The starting design was a 75-residue minibinder that lay against a universal stress protein, pairing one strand with a strand of the target. All structures and outcomes here are computational predictions, and none comes from an assay.

Target: MYQKIMVALDGSDISKRGLAEAIKIAKATRGRVHAVYVVDKSVVFSYAGHFDPNALLEGFRDDGRKALAEAEQALAAAQVPGDAELFETAGIGEEVAQALERCAKSNGADLVVLGTHGRRGVRRVVLGSVAERFLRASHCPVLLVRGDEAEHQVQV

Starting binder: MSEAYRRFLEALERLFDANPDAAELILPEYLLPDISPEEERRDLGEVEREEFPAADGRIVRVVRIDREAFRAARQ

Predicted complex (target, then binder):
Amino acid sequence: MYQKIMVALDGSDISKRGLAEAIKIAKATRGRVHAVYVVDKSVVFSYAGHFDPNALLEGFRDDGRKALAEAEQALAAAQVPGDAELFETAGIGEEVAQALERCAKSNGADLVVLGTHGRRGVRRVVLGSVAERFLRASHCPVLLVRGDEAEHQVQV
Amino acid sequence: MSEAYRRFLEALERLFDANPDAAELILPEYLLPDISPEEERRDLGEVEREEFPAADGRIVRVVRIDREAFRAARQ
Repeated sequence: MYQKIMVALDGSDISKRGLAEAIKIAKATRGRVHAVYVVDKSVVFSYAGHFDPNALLEGFRDDGRKALAEAEQALAAAQVPGDAELFETAGIGEEVAQALERCAKSNGADLVVLGTHGRRGVRRVVLGSVAERFLRASHCPVLLVRGDEAEHQVQV
Repeated sequence: MSEAYRRFLEALERLFDANPDAAELILPEYLLPDISPEEERRDLGEVEREEFPAADGRIVRVVRIDREAFRAARQ
């Protein structure tokens, strides 16, 4: 149980904390970690007419490759088996949560780790739309990892 | 206590002990072994249940297990 762990990365410090927690779980269970960064291709439609869509997408892909390279370094340093995958939504109709479900299913994940902006001392963490939508589509358990208030930045 | 439930509790304890930044585990209700309300409160602490409509109209039922409540119950 909890040996095929998938963690969702988005380049934020909260998602990096999720990776660190996934690594700790994999050590405890002698499992593996699959790190995934989802490029949401639907964002180019929000910027249509303001930017070159191909350049915008390649920028997001570059961000993803950087985050995944760091994840691979962390897995190697921790001597935890795993891999990292740049994953893209399948176009107009697929949301990030649905892409995560496809990835979790195809990799046989038995736990998905997601970061959240919930503060310590709040009675219950309100589910973010990605976590809720993922749970609607998947039967895979989700571990929510909090950011600390001291690490809460103005953009989050 | 069934073997499935014992293994679930052991896995959950390892997960939450290894992960001080974890807030909660959310799992489909059918993955929680059948237990009495007394066993649930004794072993898991205060859990929360939620329901969501799935895209196909089915109801998804989940159990939310809070790390701090679980650790307090297990002391």

Binder residues 21 to 26 made backbone hydrogen bonds with target V142, L144 and R146. On one side, the binder's first helix rested on target M1, Y2 and L143. On the other, its second and third strands met target R124, E132 and R136. Each trial mutated the template, the best design so far, and was compared with it.

With L15Y+P20A+E48D, the binder was expected to bind less tightly. Binder L15 had packed against target Y2 and L143, P20 had grazed target E21 and K24, and E48 had formed a salt bridge with target R124. A bulkier tyrosine or a shorter acid might fit poorly, but the variant had no reliable pose, and no single mutation could be blamed.

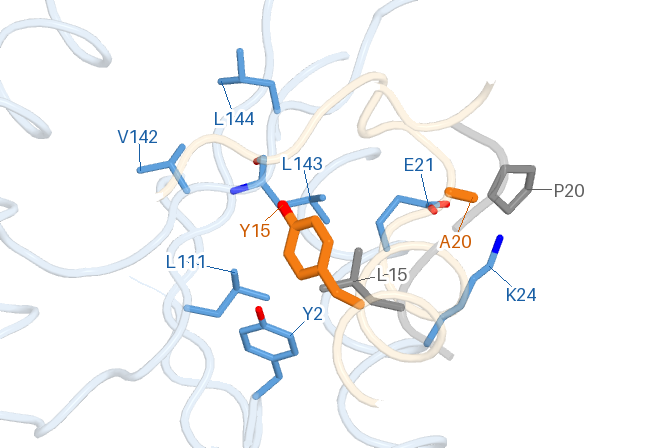
L15Y and P20A, overlaid on the template's pose near target Y2, E21, K24 and L143, with old side chains gray, new ones orange and target residues blue. Throughout, dashed lines are the polar contacts of just the one model drawn; some don't hold up in repeat predictions, and the text doesn't count them.

According to the prediction, F52E made the binder worse at holding the target. Binder F52, on the second strand, had lain against target E132 and R136. The variant could not be placed with confidence. Glutamate probably gave up useful nonpolar surface while bringing a negative charge near target E132.

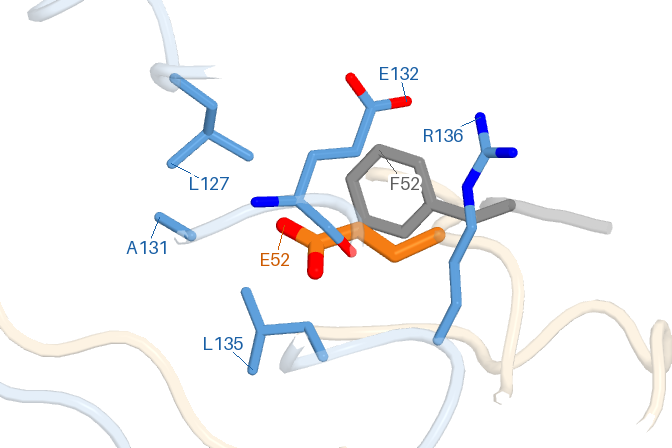
F52E, overlaid on the template's pose near target E132, L135 and R136.

When D21N was introduced, predicted binding improved greatly. Binder D21, in the loop before the first strand, had sat close to the like charge of target E21. Asparagine kept the backbone bond to target R146, hydrogen-bonded to target E21 and packed against target R17. It is nearly the same size as aspartate, but neutral and able to donate hydrogen bonds, so it probably turned a repulsion into an attraction. D21N entered the template.

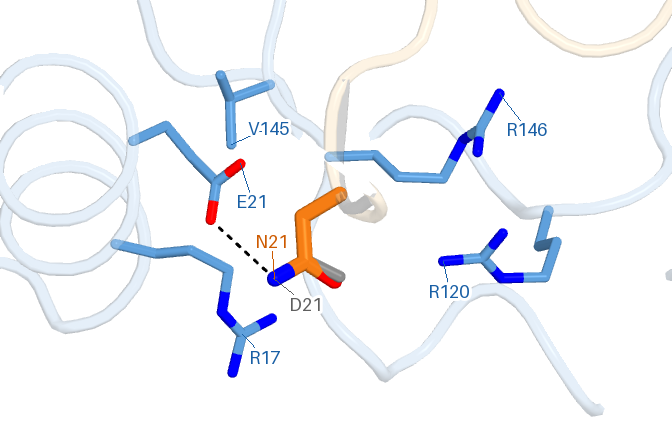
D21N beside target R17, E21 and R146.

For L27Q, the model expected binding to hold. Binder L27, on the first strand, had packed against target P141, whereas glutamine only brushed it and target Y2. Binder P28 picked up packing on target C140 and P141, perhaps compensating. The template kept leucine.

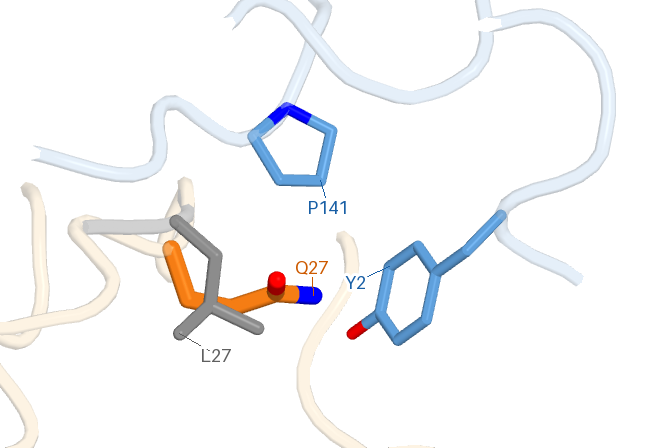
L27Q beside target Y2 and P141.

With V60I, the binder was expected to bind less tightly. On the binder's third strand, valine had lightly touched target L135 and R136, and isoleucine lightly touched target L135 and H139. The extra carbon bought no firm packing, but these contacts did not explain the decline.

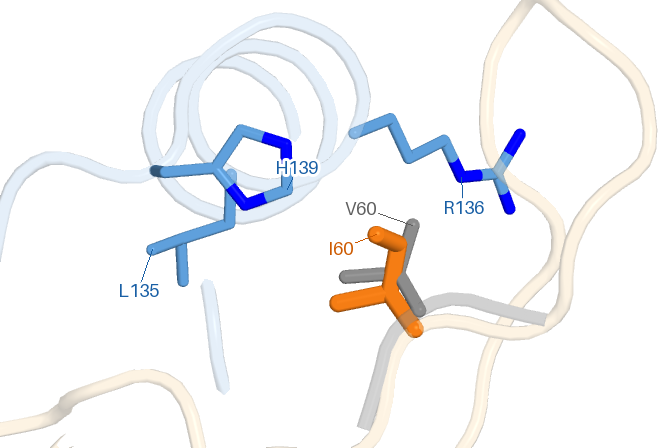
V60I beside target L135, R136 and H139.

According to the prediction, A23F+E48D+R64D made the binder much worse at holding the target. Binder F23 kept its backbone bond to target L144 and added contacts with target T116 and V145. However, D48 lost the salt bridge to target R124, and D64 lost arginine's hydrogen bond to the target V125 backbone and its packing on target L127. The shorter side chains may have lacked the reach, though the three effects could not be separated.

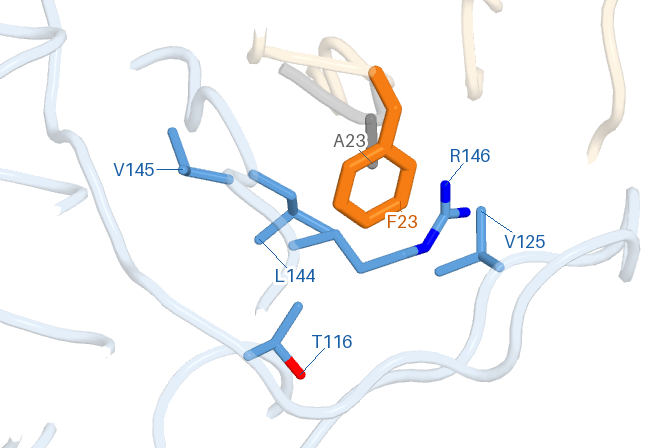
A23F beside target T116, L144, V145 and R146.

When F8L+F52D+D66N was introduced, predicted binding weakened sharply, and no dependable pose emerged. Binder F8 had skimmed target Y2, F52 had covered target E132 and R136, and D66 had paired with target R124. An acid at position 52 was again a plausible culprit, but either companion mutation could have contributed.

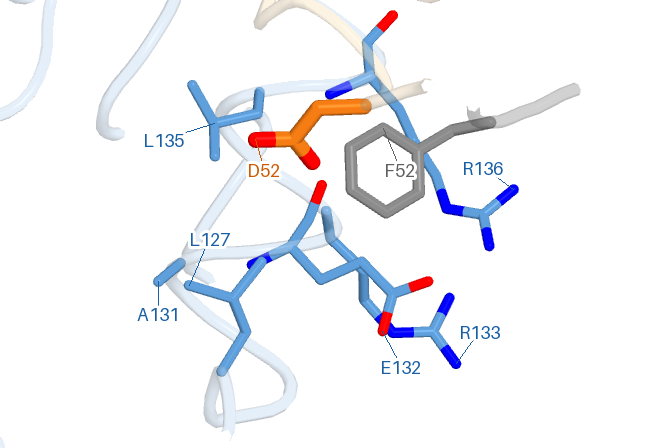
F52D, overlaid on the template's pose near target E132, L135 and R136.

For N19R, the model expected binding to stay level. Binder N19, just past the first helix, had packed on target E21 and I25. Arginine formed a salt bridge with target E21 and a hydrogen bond to the target K24 backbone, but it left I25 and approached the positive charge of K24. Gains and costs apparently cancelled, and the mutation was not kept.

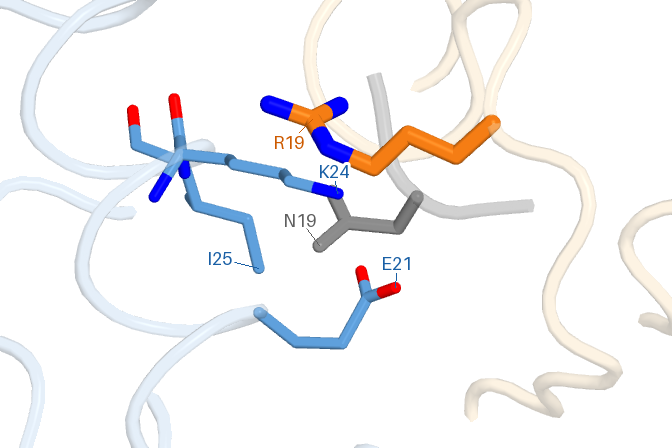
N19R beside target E21, K24 and I25.

With F16L, the binder was expected to bind far less tightly. Both side chains, in the binder's first helix, made only glancing contact with target L143. Binder N21 lost its packing on target R17, but that had also happened harmlessly with L27Q and N19R. The contacts left the drop unexplained, although the ring may have supported the binder's own fold.

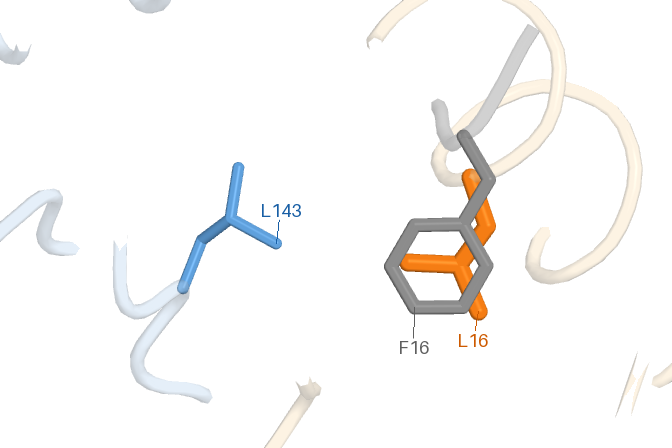
F16L beside target L143.

According to the prediction, F52Q made the binder much worse at holding the target. Glutamine still touched target R136 but no longer E132, and binder Y30 lost its contacts with target H139. Since glutamine is neutral, charge alone could not account for the results at position 52. The likelier common cause was the loss of a hydrophobic side chain.

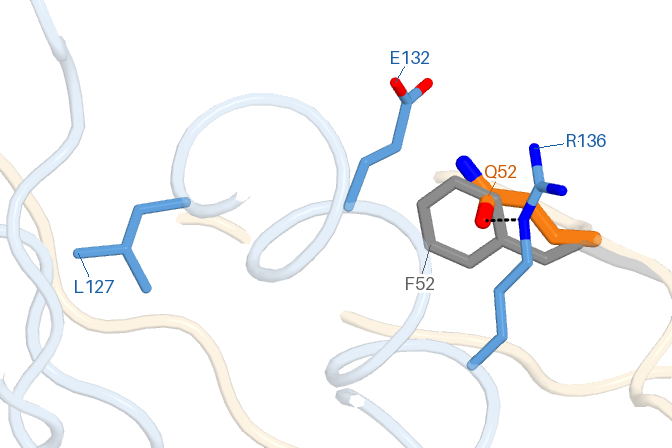
F52Q beside target L127, E132 and R136.

When E48Y was introduced, predicted binding improved. On the binder's second strand, tyrosine gave up the salt bridge to target R124, but packed against both target R123 and R124 and hydrogen-bonded to R123. Aromatic rings often lie well against arginine, which may have helped here. Binder E46 also gained a salt bridge to target R123, and binder E24 a hydrogen bond to the target V125 backbone. E48Y joined D21N in the template.

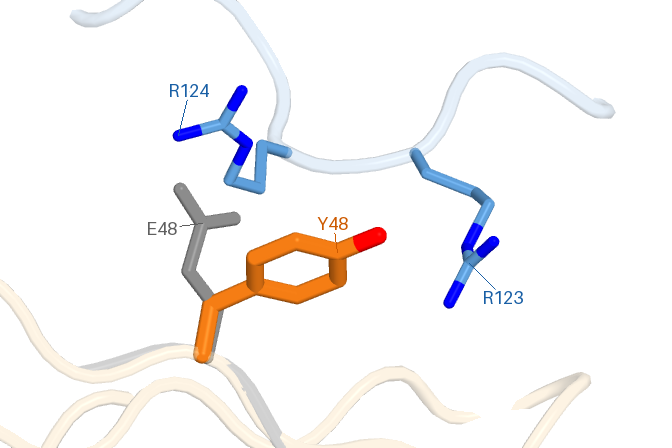
E48Y beside target R123 and R124.

For F8Y, the model expected binding to fall. Binder F8, in the first helix, had just reached target Y2, while tyrosine made no lasting contact. Salt bridges from binder E46 and E68 to target R123 and R120 also vanished. The added hydroxyl may have disturbed the binder's packing, so that the effect was indirect.

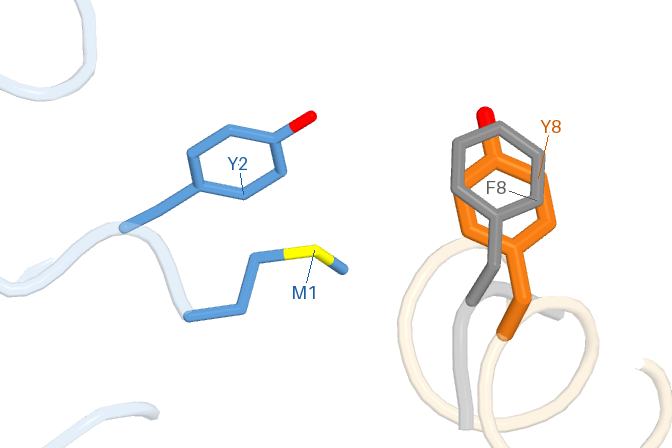
F8Y beside target M1 and Y2.

With A23V, the binder was expected to bind just as tightly. Valine preserved the backbone bond to target L144 and added packing on target V125, while binder E24 and E46 lost their new bonds to target V125 and R123. There seemed to be room for a larger side chain but no net reward, and alanine stayed.

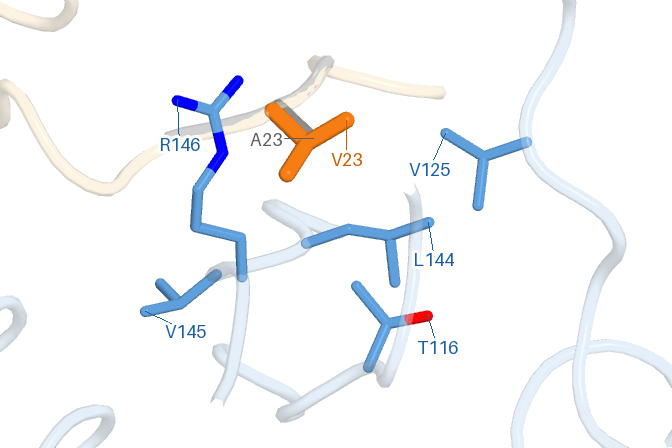
A23V beside target V125, L144 and R146.

According to the prediction, D66S made the binder no better or worse at holding the target. In this template, binder D66 on the third strand no longer paired with target R124 and only grazed target R146. Serine made no regular contact, so there was probably little to lose. The template was unchanged.

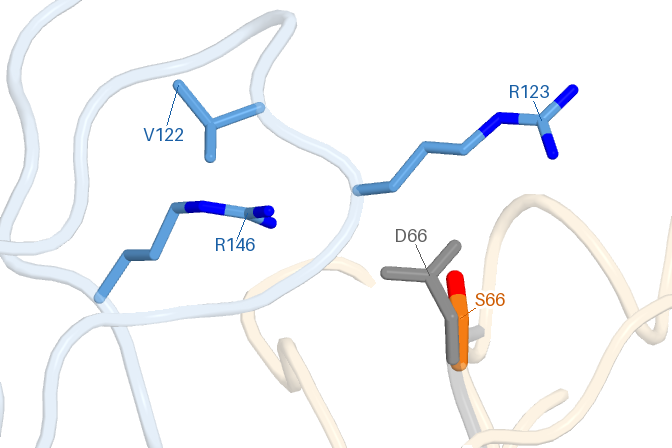
D66S near target V122, R123 and R146.

When I26V+E39Q+V62I was introduced, predicted binding weakened. Binder positions 39 and 62 had no consistent target contact before or after. Binder V26 kept isoleucine's backbone bond to target V142 and its packing on target L135 and L144, but with one carbon fewer. A looser fit in this hydrophobic patch was possible, though the other two mutations could have acted through the fold.

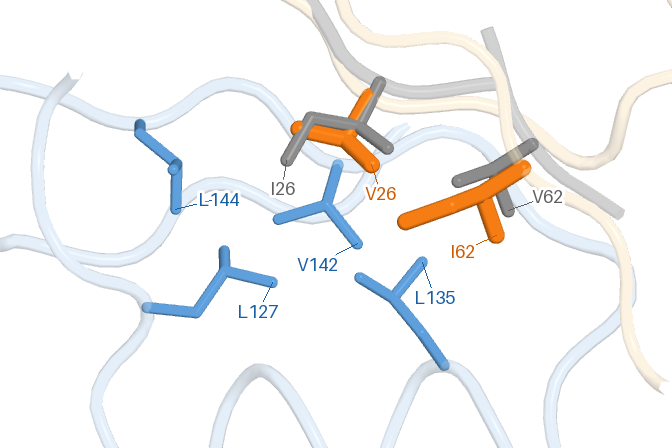
I26V and V62I near target L135, V142 and L144.

For E24H, the model expected binding to fall steeply. Histidine kept the first strand's backbone pairing with target L144, but merely packed on target V125 where glutamate had hydrogen-bonded to its backbone. A23V had lost that bond without penalty, so it was unlikely to be the whole reason. Binder Y48 and R64 also lost their packing on target R124, suggesting that the ring unsettled this arginine-rich loop.

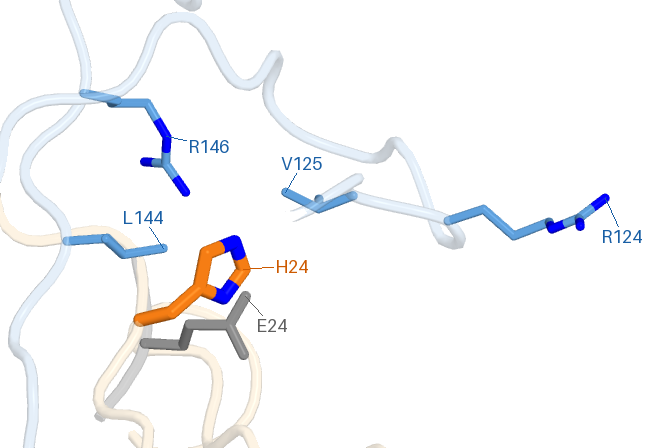
E24H beside target R124, V125 and L144.

With N19S+Y48E+F52L, the binder was expected to bind far more tightly. Binder S19 kept the contacts with target E21 and I25, and binder R14 and A18 gained packing on target T29 and I25, respectively, perhaps because the smaller serine let the helix settle. Binder E48 traded tyrosine's contacts with target R123 for the original salt bridge to R124. Binder L52 packed on target E132, L135 and R136, as phenylalanine had in this template, consistent with a need for hydrophobic rather than specifically aromatic surface. No one mutation could be credited, and all three were kept.

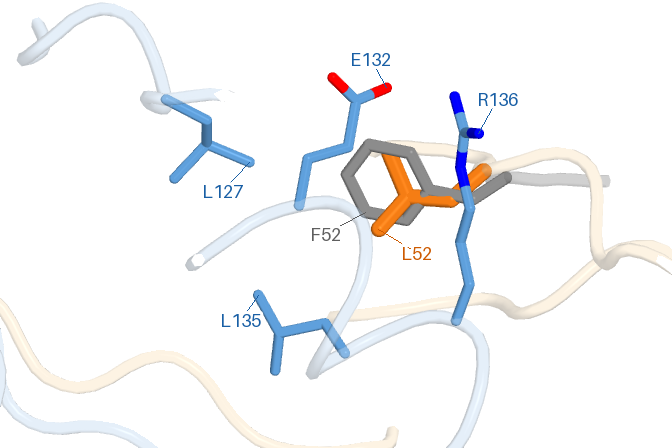
F52L beside target E132, L135 and R136.

This was the best design overall, with a confidently modelled interface and much stronger predicted binding than the start. Because position 48 had reverted, it differed from the start only by N19S+D21N+F52L.

Final binder: MSEAYRRFLEALERLFDASPNAAELILPEYLLPDISPEEERRDLGEVEREELPAADGRIVRVVRIDREAFRAARQ

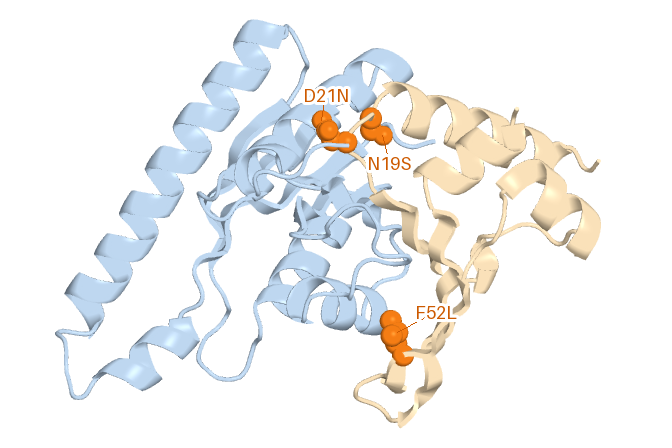
The final complex, with the target pale blue, the binder pale orange and side chains that differ from the start as orange spheres.

The predictions favored a binder that paired its backbone with target V142, L144 and R146, with hydrophobic binder L15, L25 and I26 covering target L143, L144 and L135. Binder position 21 did best with a neutral hydrogen-bond donor facing target E21, and position 52 with leucine or phenylalanine against target E132, L135 and R136. Near the target's R123 to V125 loop, the favored designs kept binder E24 and R64 and had glutamate or tyrosine at position 48. Binder F8, F16 and V60 were best left alone despite their light contacts, whereas positions 19, 23, 27 and 66 tolerated change. The choices to avoid were aspartate at 21, polar or acidic side chains at 52, histidine at 24 and, less certainly, aspartate at 48 or 64.